Q: The target is a putative pterin-4-alpha-carbinolamine dehydratase.

Target sequence: MTLSNQKCVPCEGGTLPMMLKEAQKYLADLPGWEYKSDRIAKNYKFKNFVETMEFVNKVAALAEEQGHHPNISIVYNKVTLELSTHAIGGLSINDFIMATKIEEIK

Starting nanobody, numbered sequentially along its chain: QLQLVESGGGLVQAGGSMRLSCAASGTISDRIVGWHRQAPGKQRELVAKINKYETGYDDSVKGRFTISRDNTKNTVYLQMNSLKVEDTAVYYCAAPTPEPFGPLYWGQGTQVTVSS

Here is the predicted structure of the unmutated complex.
């Protein structure tokens, strides 16, 4: 199943967060993304600050388009992205849709 | 604002039972609440969850753990039966903040140690 073709849809009505088994199915196609019970995260490293900010700005544009935003931490040429779904206190399919789309950025 | 305090952990022999409590300083009747655990050297994992309508469990605890809620006491419980050594962990309760994009409310954690 290709998550990159799906759009993020708001979670409604007290949807329960995703358990480890389901999250692991999606993580199998997302090398470098780590499960942290209520979120997933990945670290990135770039050649310099300009390239770092180019990547971050592409992530920002994607997040605005999808309405689903990662936490972004930047230290010079290193970026940590964290995805979670605050409304449900954990992971939803949207977190994995976003992670998949982010991995397609070049 | 909302504070979550876990209690009820301790030392128990394998095969035994224990009940954890997550007391909230405010109303949690409509909130999703989860019990998470972190064993030494392992990633933290969600093991049980509850909302207004339903519950859910990780496969490793199904049939042994039961999550429940007492809305009159603003408390969520985790009844743990048939405990195994691999259930040894720090157990945390967590609930979402009302603020969009805010962090979860987390308790301080309570240690559960299952001895053989």
């Amino acid at each position: 199943m290709t998550l990159s073709n799906q759009k993020c849809v708001p979670c409604e009505g007290g949807t329960l967060p995703m358990m480890l088994k389901e999250a692991q199915k999606y993580l199998a196609d997302l090398p470098g993304w780590e499960y942290k019970s209520d979120r997933i995260a990945k670290n990135y490293k770039f050649k310099n600050f300009v390239e770092t900010m180019e990547f971050v700005n592409k992530v920002a544009a994607l997040a605005e388009e999808q309405g689903h935003h990662p936490n972004i931490s930047i230290v010079y040429n290193k970026v940590t992205l964290e995805l979670s779904t605050h409304a449900i206190g954990g992971l939803s399919i949207n977190d994995f849709i976003m992670a998949t789309k982010i991995e397609e950025i070049k | 604002q909302l504070q979550l305090v876990e209690s009820g952990g301790g030392l128990v022999q394998a095969g035994g039972s224990m009940r954890l409590s997550c007391a909230a300083s405010g109303t949690i009747s409509d909130r999703i609440v989860g019990w998470h655990r972190q064993a030494p050297g392992k990633q933290r994992e969600l093991v049980a969850k509850i909302n207004k309508y339903e519950t859910g469990y990780d496969d490793s605890v199904k049939g042994r753990f039961t999550i429940s809620r007492d809305n009159t006491k603003n408390t969520v419980y985790l009844q743990m039966n048939s405990l195994k050594v691999e259930d040894t962990a720090v157990y945390y309760c967590a609930a979402p903040t009302p603020e969009p994009f805010g962090p979860l409310y987390w308790g301080q954690g309570t240690q559960v140690t299952v001895s053989s």

All structures and binding changes here are computed predictions, unconfirmed by measurement.

After Y53D in CDR2, how well does this binder bind?

A: About as well as before, by prediction. Neither tyrosine nor aspartate holds a steady target contact here, which may explain the tolerance. The starting design remains the incumbent, the design to beat.

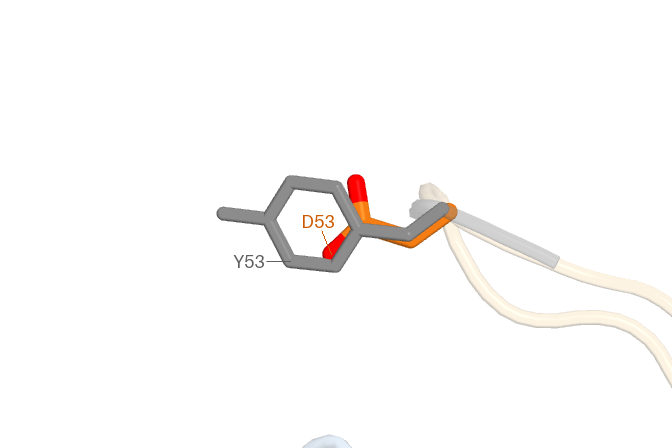
Y53D, with the old side chain gray and the new one orange; target residues, blue in close-ups, are too distant to appear. Only one of the repeated predictions is pictured each time, with dashes for its possible hydrogen bonds; only those that persist from model to model count as bonds in the text.

Q: How does K49L/P96Y rate as a modification?

A: Most likely harmful to predicted binding. The binder's Lys49, in CDR2, lies against target Leu16, Pro17 and Met19 and hydrogen-bonds to the Pro17 backbone, while its Pro96, in CDR3, meets target Gly89. The candidate cannot be placed reliably, so neither swap can be singled out.

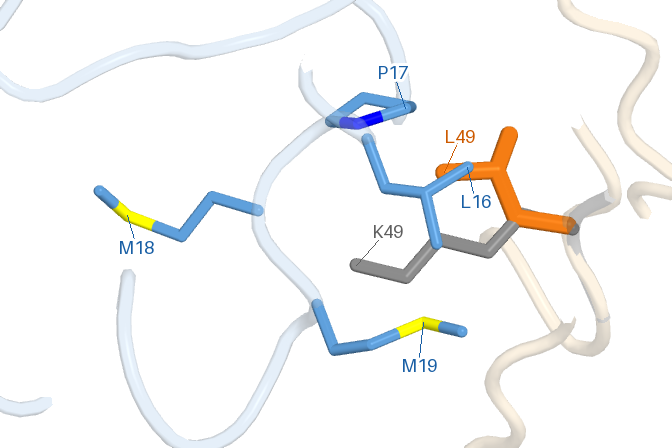
K49L overlaid on the earlier pose, beside target Leu16, Pro17, Met18 and Met19.

Q: Suppose Y53D/E54A is introduced. What happens to binding?

A: It is expected to weaken. Y53D alone is neutral, which points to E54A. No dependable pose emerges, but alanine may be too short to replace the binder's Glu54 against target Leu16.

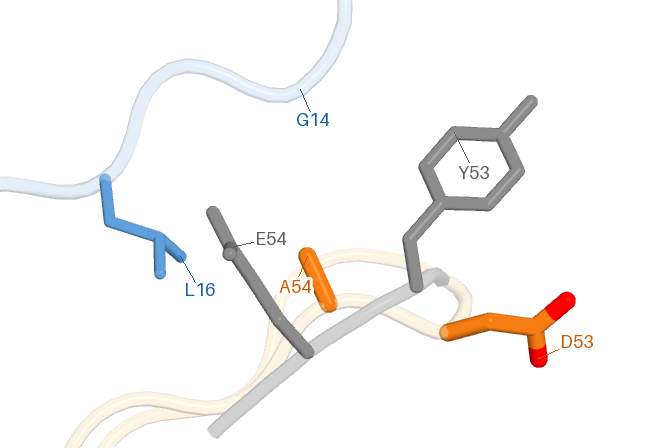
Y53D/E54A near target Gly14 and Leu16.

Q: How well does it bind after I32Y/K49W?

A: Less well, the prediction suggests. The binder's Ile32, in CDR1, nestles against target Gly14, Pro17 and Ile88, and its Lys49 also meets Pro17. Two large rings might crowd this patch, though their placement is uncertain.

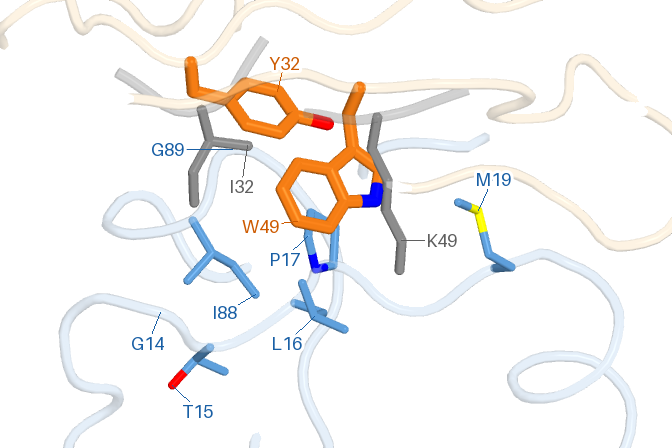
I32Y/K49W among target Gly14, Leu16, Pro17, Met19 and Ile88.

Q: What is the verdict on I50T/E54A?

A: Harmful, as modelled, with no trustworthy pose. The binder's Ile50 only grazes target Leu16. Shortening its Glu54 is again a plausible cause, although I50T may contribute.

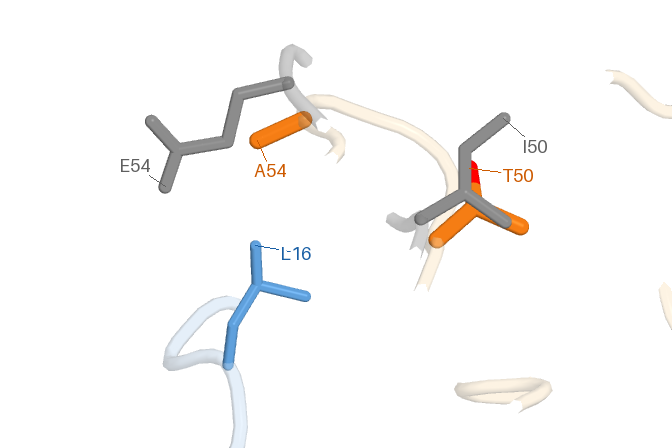
I50T/E54A beside target Leu16.

Q: Suppose the starting design takes K49V/T97N. What happens?

A: Predicted binding improves greatly, and this candidate becomes the incumbent. The binder's Val49 stays against target Leu16 and Pro17, giving up Met19 and the hydrogen bond. In CDR3, Asn97 makes a backbone hydrogen bond to target His86, where Thr97 has no steady contact. Binder Glu99 gains one too, while Phe101 stops resting on that histidine. Compact valine may suit the nonpolar patch, and asparagine may reshape the loop, but the credit cannot be divided.

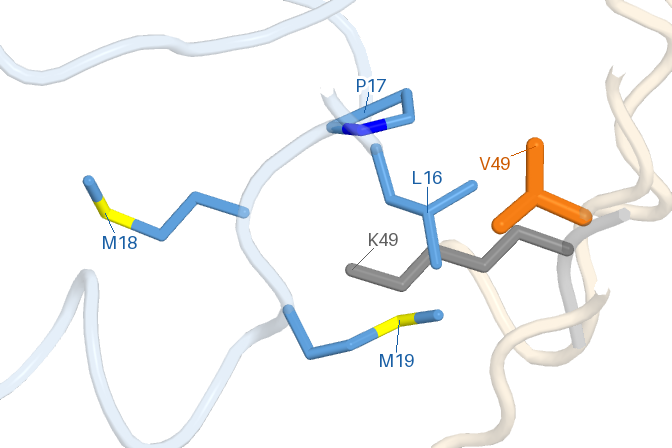
K49V beside target Leu16, Pro17, Met18 and Met19.

Q: With L104F added, how well does it bind?

A: Better, by prediction, so the swap is carried forward. In CDR3, Phe104 keeps leucine's contacts with target Asp38 and Gly89 and also reaches His86, probably because its broad ring spans more surface. Elsewhere, binder Ile32, His36 and Glu45 gain contacts with target Gly89, Asp38 and Leu20, respectively. Binder Val49 and Asn51 leave target Leu16, and the Asn97 backbone bond disappears.

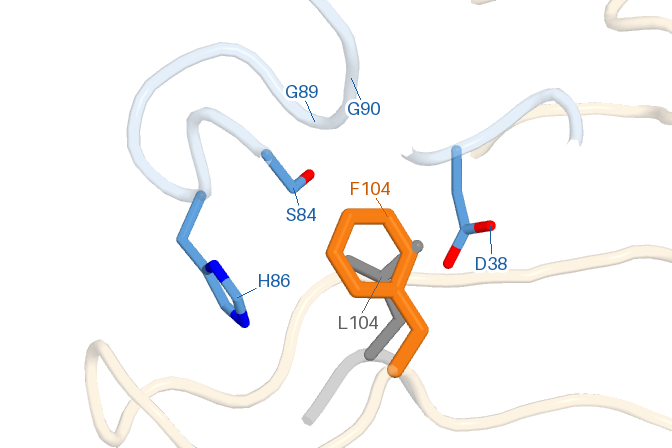
L104F among target Asp38, Ser84, His86, Gly89 and Gly90.

Q: How does N97P/F104Y rate?

A: Neutral in the predictions, so the incumbent stays. Binder Pro97 rests on target His86 and makes a backbone bond to it, where Asn97 only brushes it. Binder Tyr104 hydrogen-bonds to the backbone of target Gly89 and Gly90 but loses phenylalanine's His86 contact. Gains and losses may cancel.

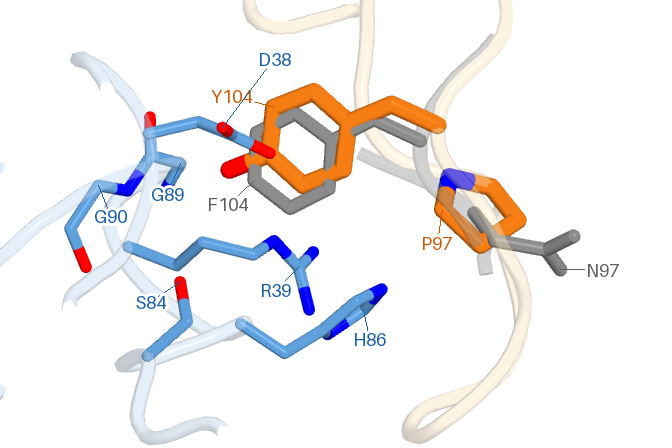
N97P/F104Y near target Asp38, His86, Gly89 and Gly90.

Q: What happens if F101Y/F104N goes in?

A: Little change is expected, and neither swap is kept. Binder Tyr101 stays against target His69 and adds a hydrogen bond to it, but lacks Phe101's backbone bond to target Asn71. Binder Asn104 loses target His86 while hydrogen-bonding to Asp38 and the Gly89 backbone. Polar bonds may make up for the missing ring.

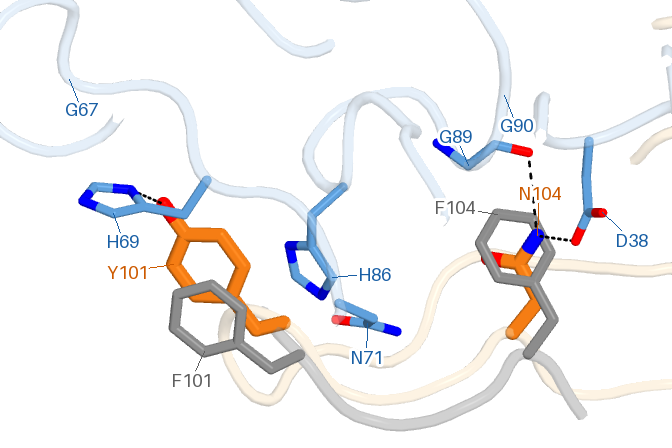
F101Y/F104N near target Asp38, His69, Asn71, His86 and Gly89.

Q: After Y53E/P96L, how well does it bind?

A: Far less well, as modelled. The incumbent's Tyr53 leans on target Gly14, a contact glutamate lacks. Binder Leu96 keeps target His86 but loses proline's contact with Gly89, and binder Asn51 loses its bond to the Gly14 backbone. Removing proline may loosen CDR3, though neither swap is isolated.

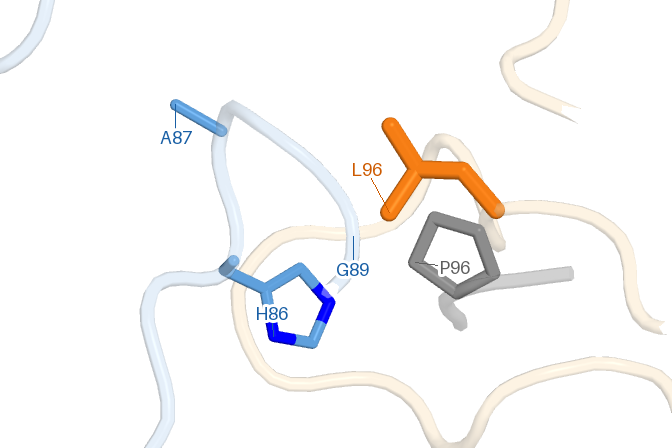
P96L beside target His86, Ala87 and Gly89.

Q: How would you rate Y53K/Y57Q?

A: Most likely neutral for predicted binding, so the incumbent holds. Binder Lys53 only skims target Gly14, and position 57 hardly reaches target Met19 with either side chain. Neither CDR2 tyrosine seems essential.

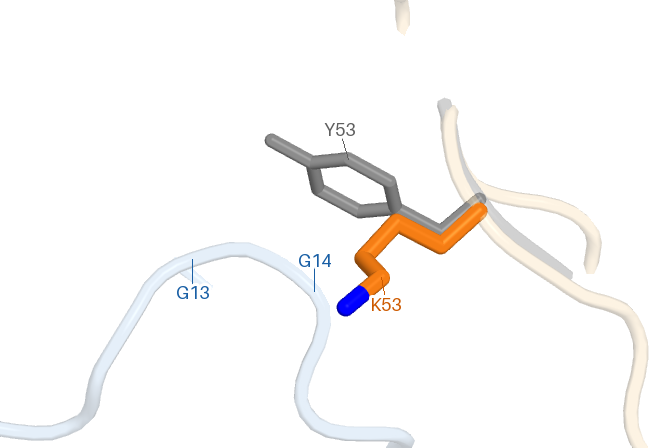
Y53K near target Gly13 and Gly14.

Q: Suppose I32V is introduced. What follows?

A: Little computed change, and Ile32 stays. Valine is one carbon smaller but has the same branching next to the backbone, and it preserves the contacts with target Ile88 and Gly89.

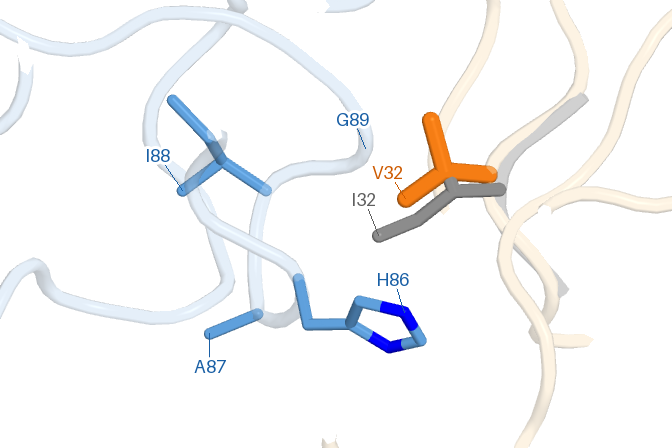
I32V beside target His86, Ala87, Ile88 and Gly89.

Q: How well does it bind with P100L?

A: Much less well, by prediction. The binder's Pro100 makes a backbone hydrogen bond to target His86, whereas leucine merely lies against it. Binder Phe101 also loses its packing with target His69, and binder His36 with target Asp38. Proline's rigid ring probably holds CDR3 in a useful shape.

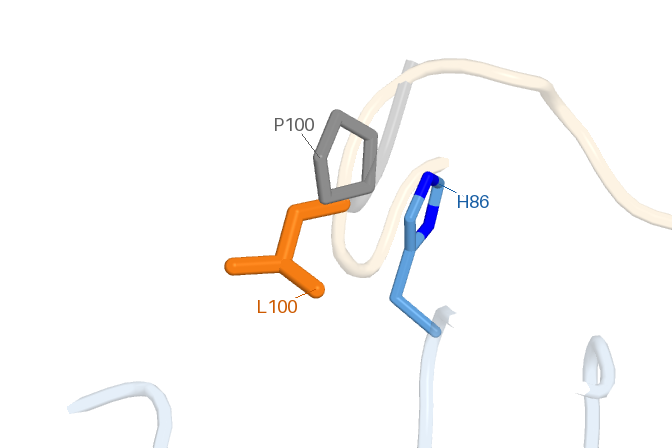
P100L beside target His86, with the old binder overlaid on the new pose.

Q: What is the verdict on D58W/G102T?

A: Very harmful, the prediction says, and the candidate has no reliable placement. Binder Asp58 sits at the fringe of target Met19 and Leu20, while binder Gly102 makes a backbone bond to target His86. Threonine could distort the loop, or tryptophan could be too bulky; the cause is unresolved.

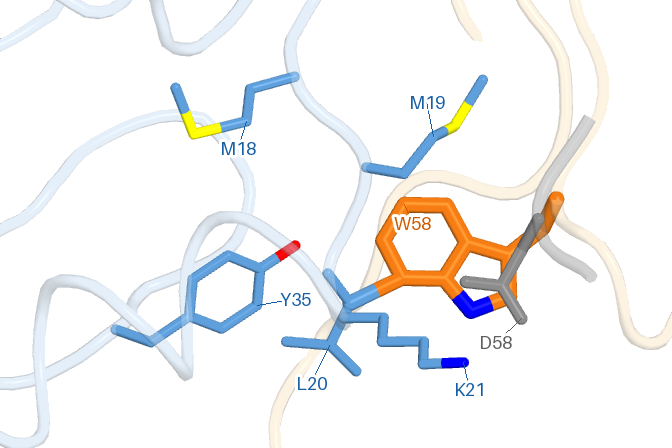
D58W near target Met19, Leu20, Lys21 and Tyr35.

Q: What would G56I do to binding?

A: It is expected to weaken it. Isoleucine settles against target Leu16 and Met19, which glycine scarcely reaches, but binder Asn51 loses its hydrogen bond to the backbone of target Gly14. The added packing may come at the cost of CDR2's shape.

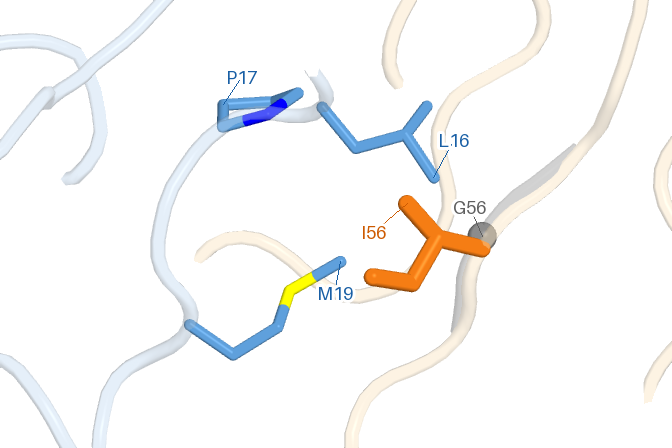
G56I beside target Leu16, Pro17 and Met19.

Q: After E54M, how well does it bind?

A: About as well, as computed, so Glu54 stays. Both side chains lie against target Leu16. Together with the alanine candidates, this suggests that reach matters more than charge here.

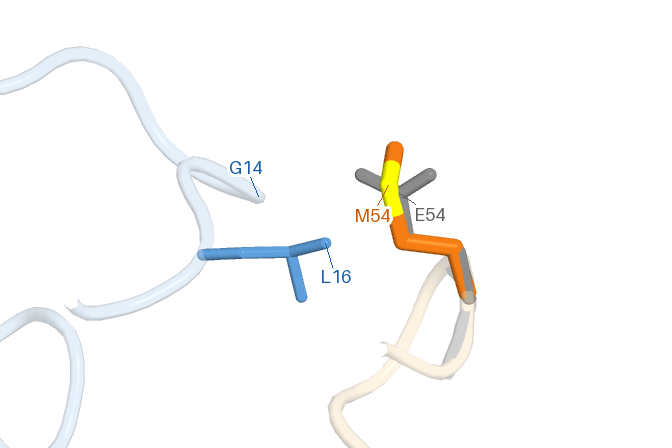
E54M near target Gly14 and Leu16.

Q: How does I32L rate?

A: Harmful to predicted binding. Leucine meets target Pro17 instead of Ile88 and Gly89. Binder Pro96 and Gly102 lose their hold on target His86, although binder Asn97 regains its backbone bond there. Since valine is tolerated, the position of the branch probably matters.

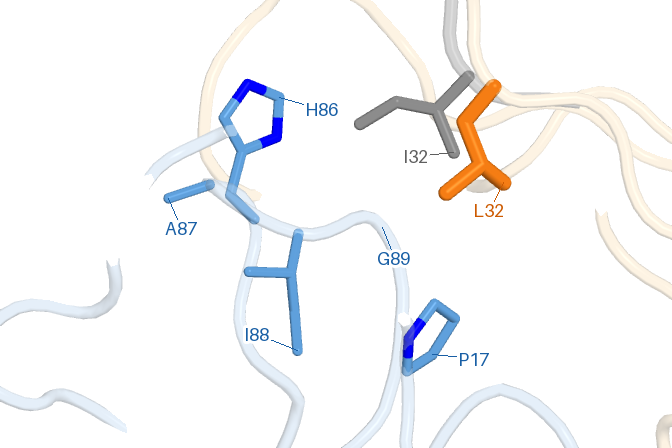
I32L among target Pro17, His86, Ile88 and Gly89.

Q: Suppose T55I/Y57W is introduced. What happens?

A: Hardly any change is predicted, and neither swap is kept. Binder positions 55 and 57 only graze target Leu16 and Met19, respectively, before and after, so the extra nonpolar surface apparently goes unused.

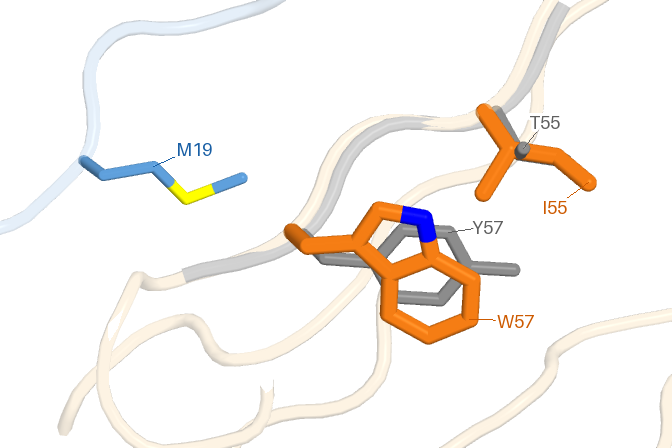
T55I/Y57W near target Met19.

Q: How well does it bind after P100T?

A: Far less well, by prediction. No convincing pose shows what becomes of the backbone bond to target His86. Both polar threonine and nonpolar leucine fare badly, which suggests that proline's geometry is what counts.

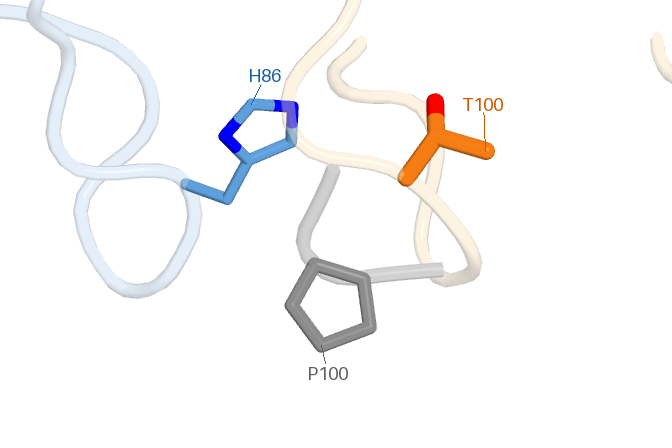
P100T overlaid on the earlier pose, beside target His86.

Q: Which design is best overall?

A: The incumbent carrying K49V/T97N/L104F, predicted to bind far better than the start, with a confidently modelled interface.

Its sequence: QLQLVESGGGLVQAGGSMRLSCAASGTISDRIVGWHRQAPGKQRELVAVINKYETGYDDSVKGRFTISRDNTKNTVYLQMNSLKVEDTAVYYCAAPNPEPFGPFYWGQGTQVTVSS

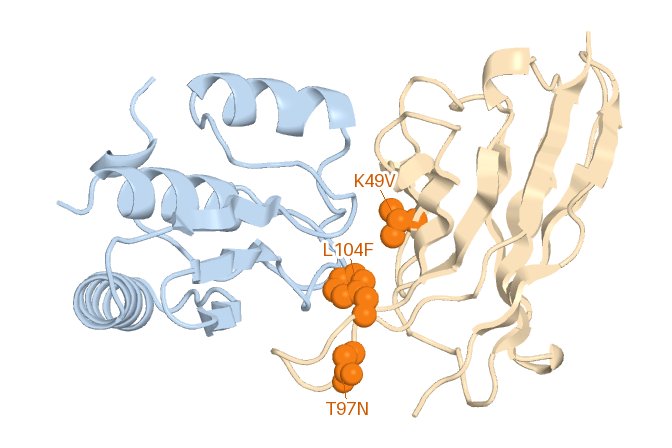
The whole final complex, target pale blue and binder pale orange, with side chains that differ from the start as orange spheres.

Q: What does this target want from a binder?

A: The predictions favor a CDR3 that presents its backbone to target His86, through Pro100 and Gly102, with Pro96 packed alongside. At binder position 104, phenylalanine beats leucine and spans target Asp38, His86 and Gly89; tyrosine and asparagine hold level in paired swaps. Binder Val49, against target Pro17, and Asn97 are favored as a pair.

They also favor isoleucine or valine at binder position 32, facing target Ile88 and Gly89, and a long side chain at 54 to reach target Leu16. The binder's framework contributes too: His36, Arg44 and Trp106 gather around target Ser37 and Asp38, and its Leu46 covers target Pro17 and Met19, though no swap tests them.

Binder positions 53, 55 and 57 look more permissive. The predictions argue against replacing Pro100, or putting leucine at 32, alanine at 54 or isoleucine at 56. Larger residues at 96 and 102 also look risky, as do D58W and I32Y/K49W, although that evidence comes only from paired swaps.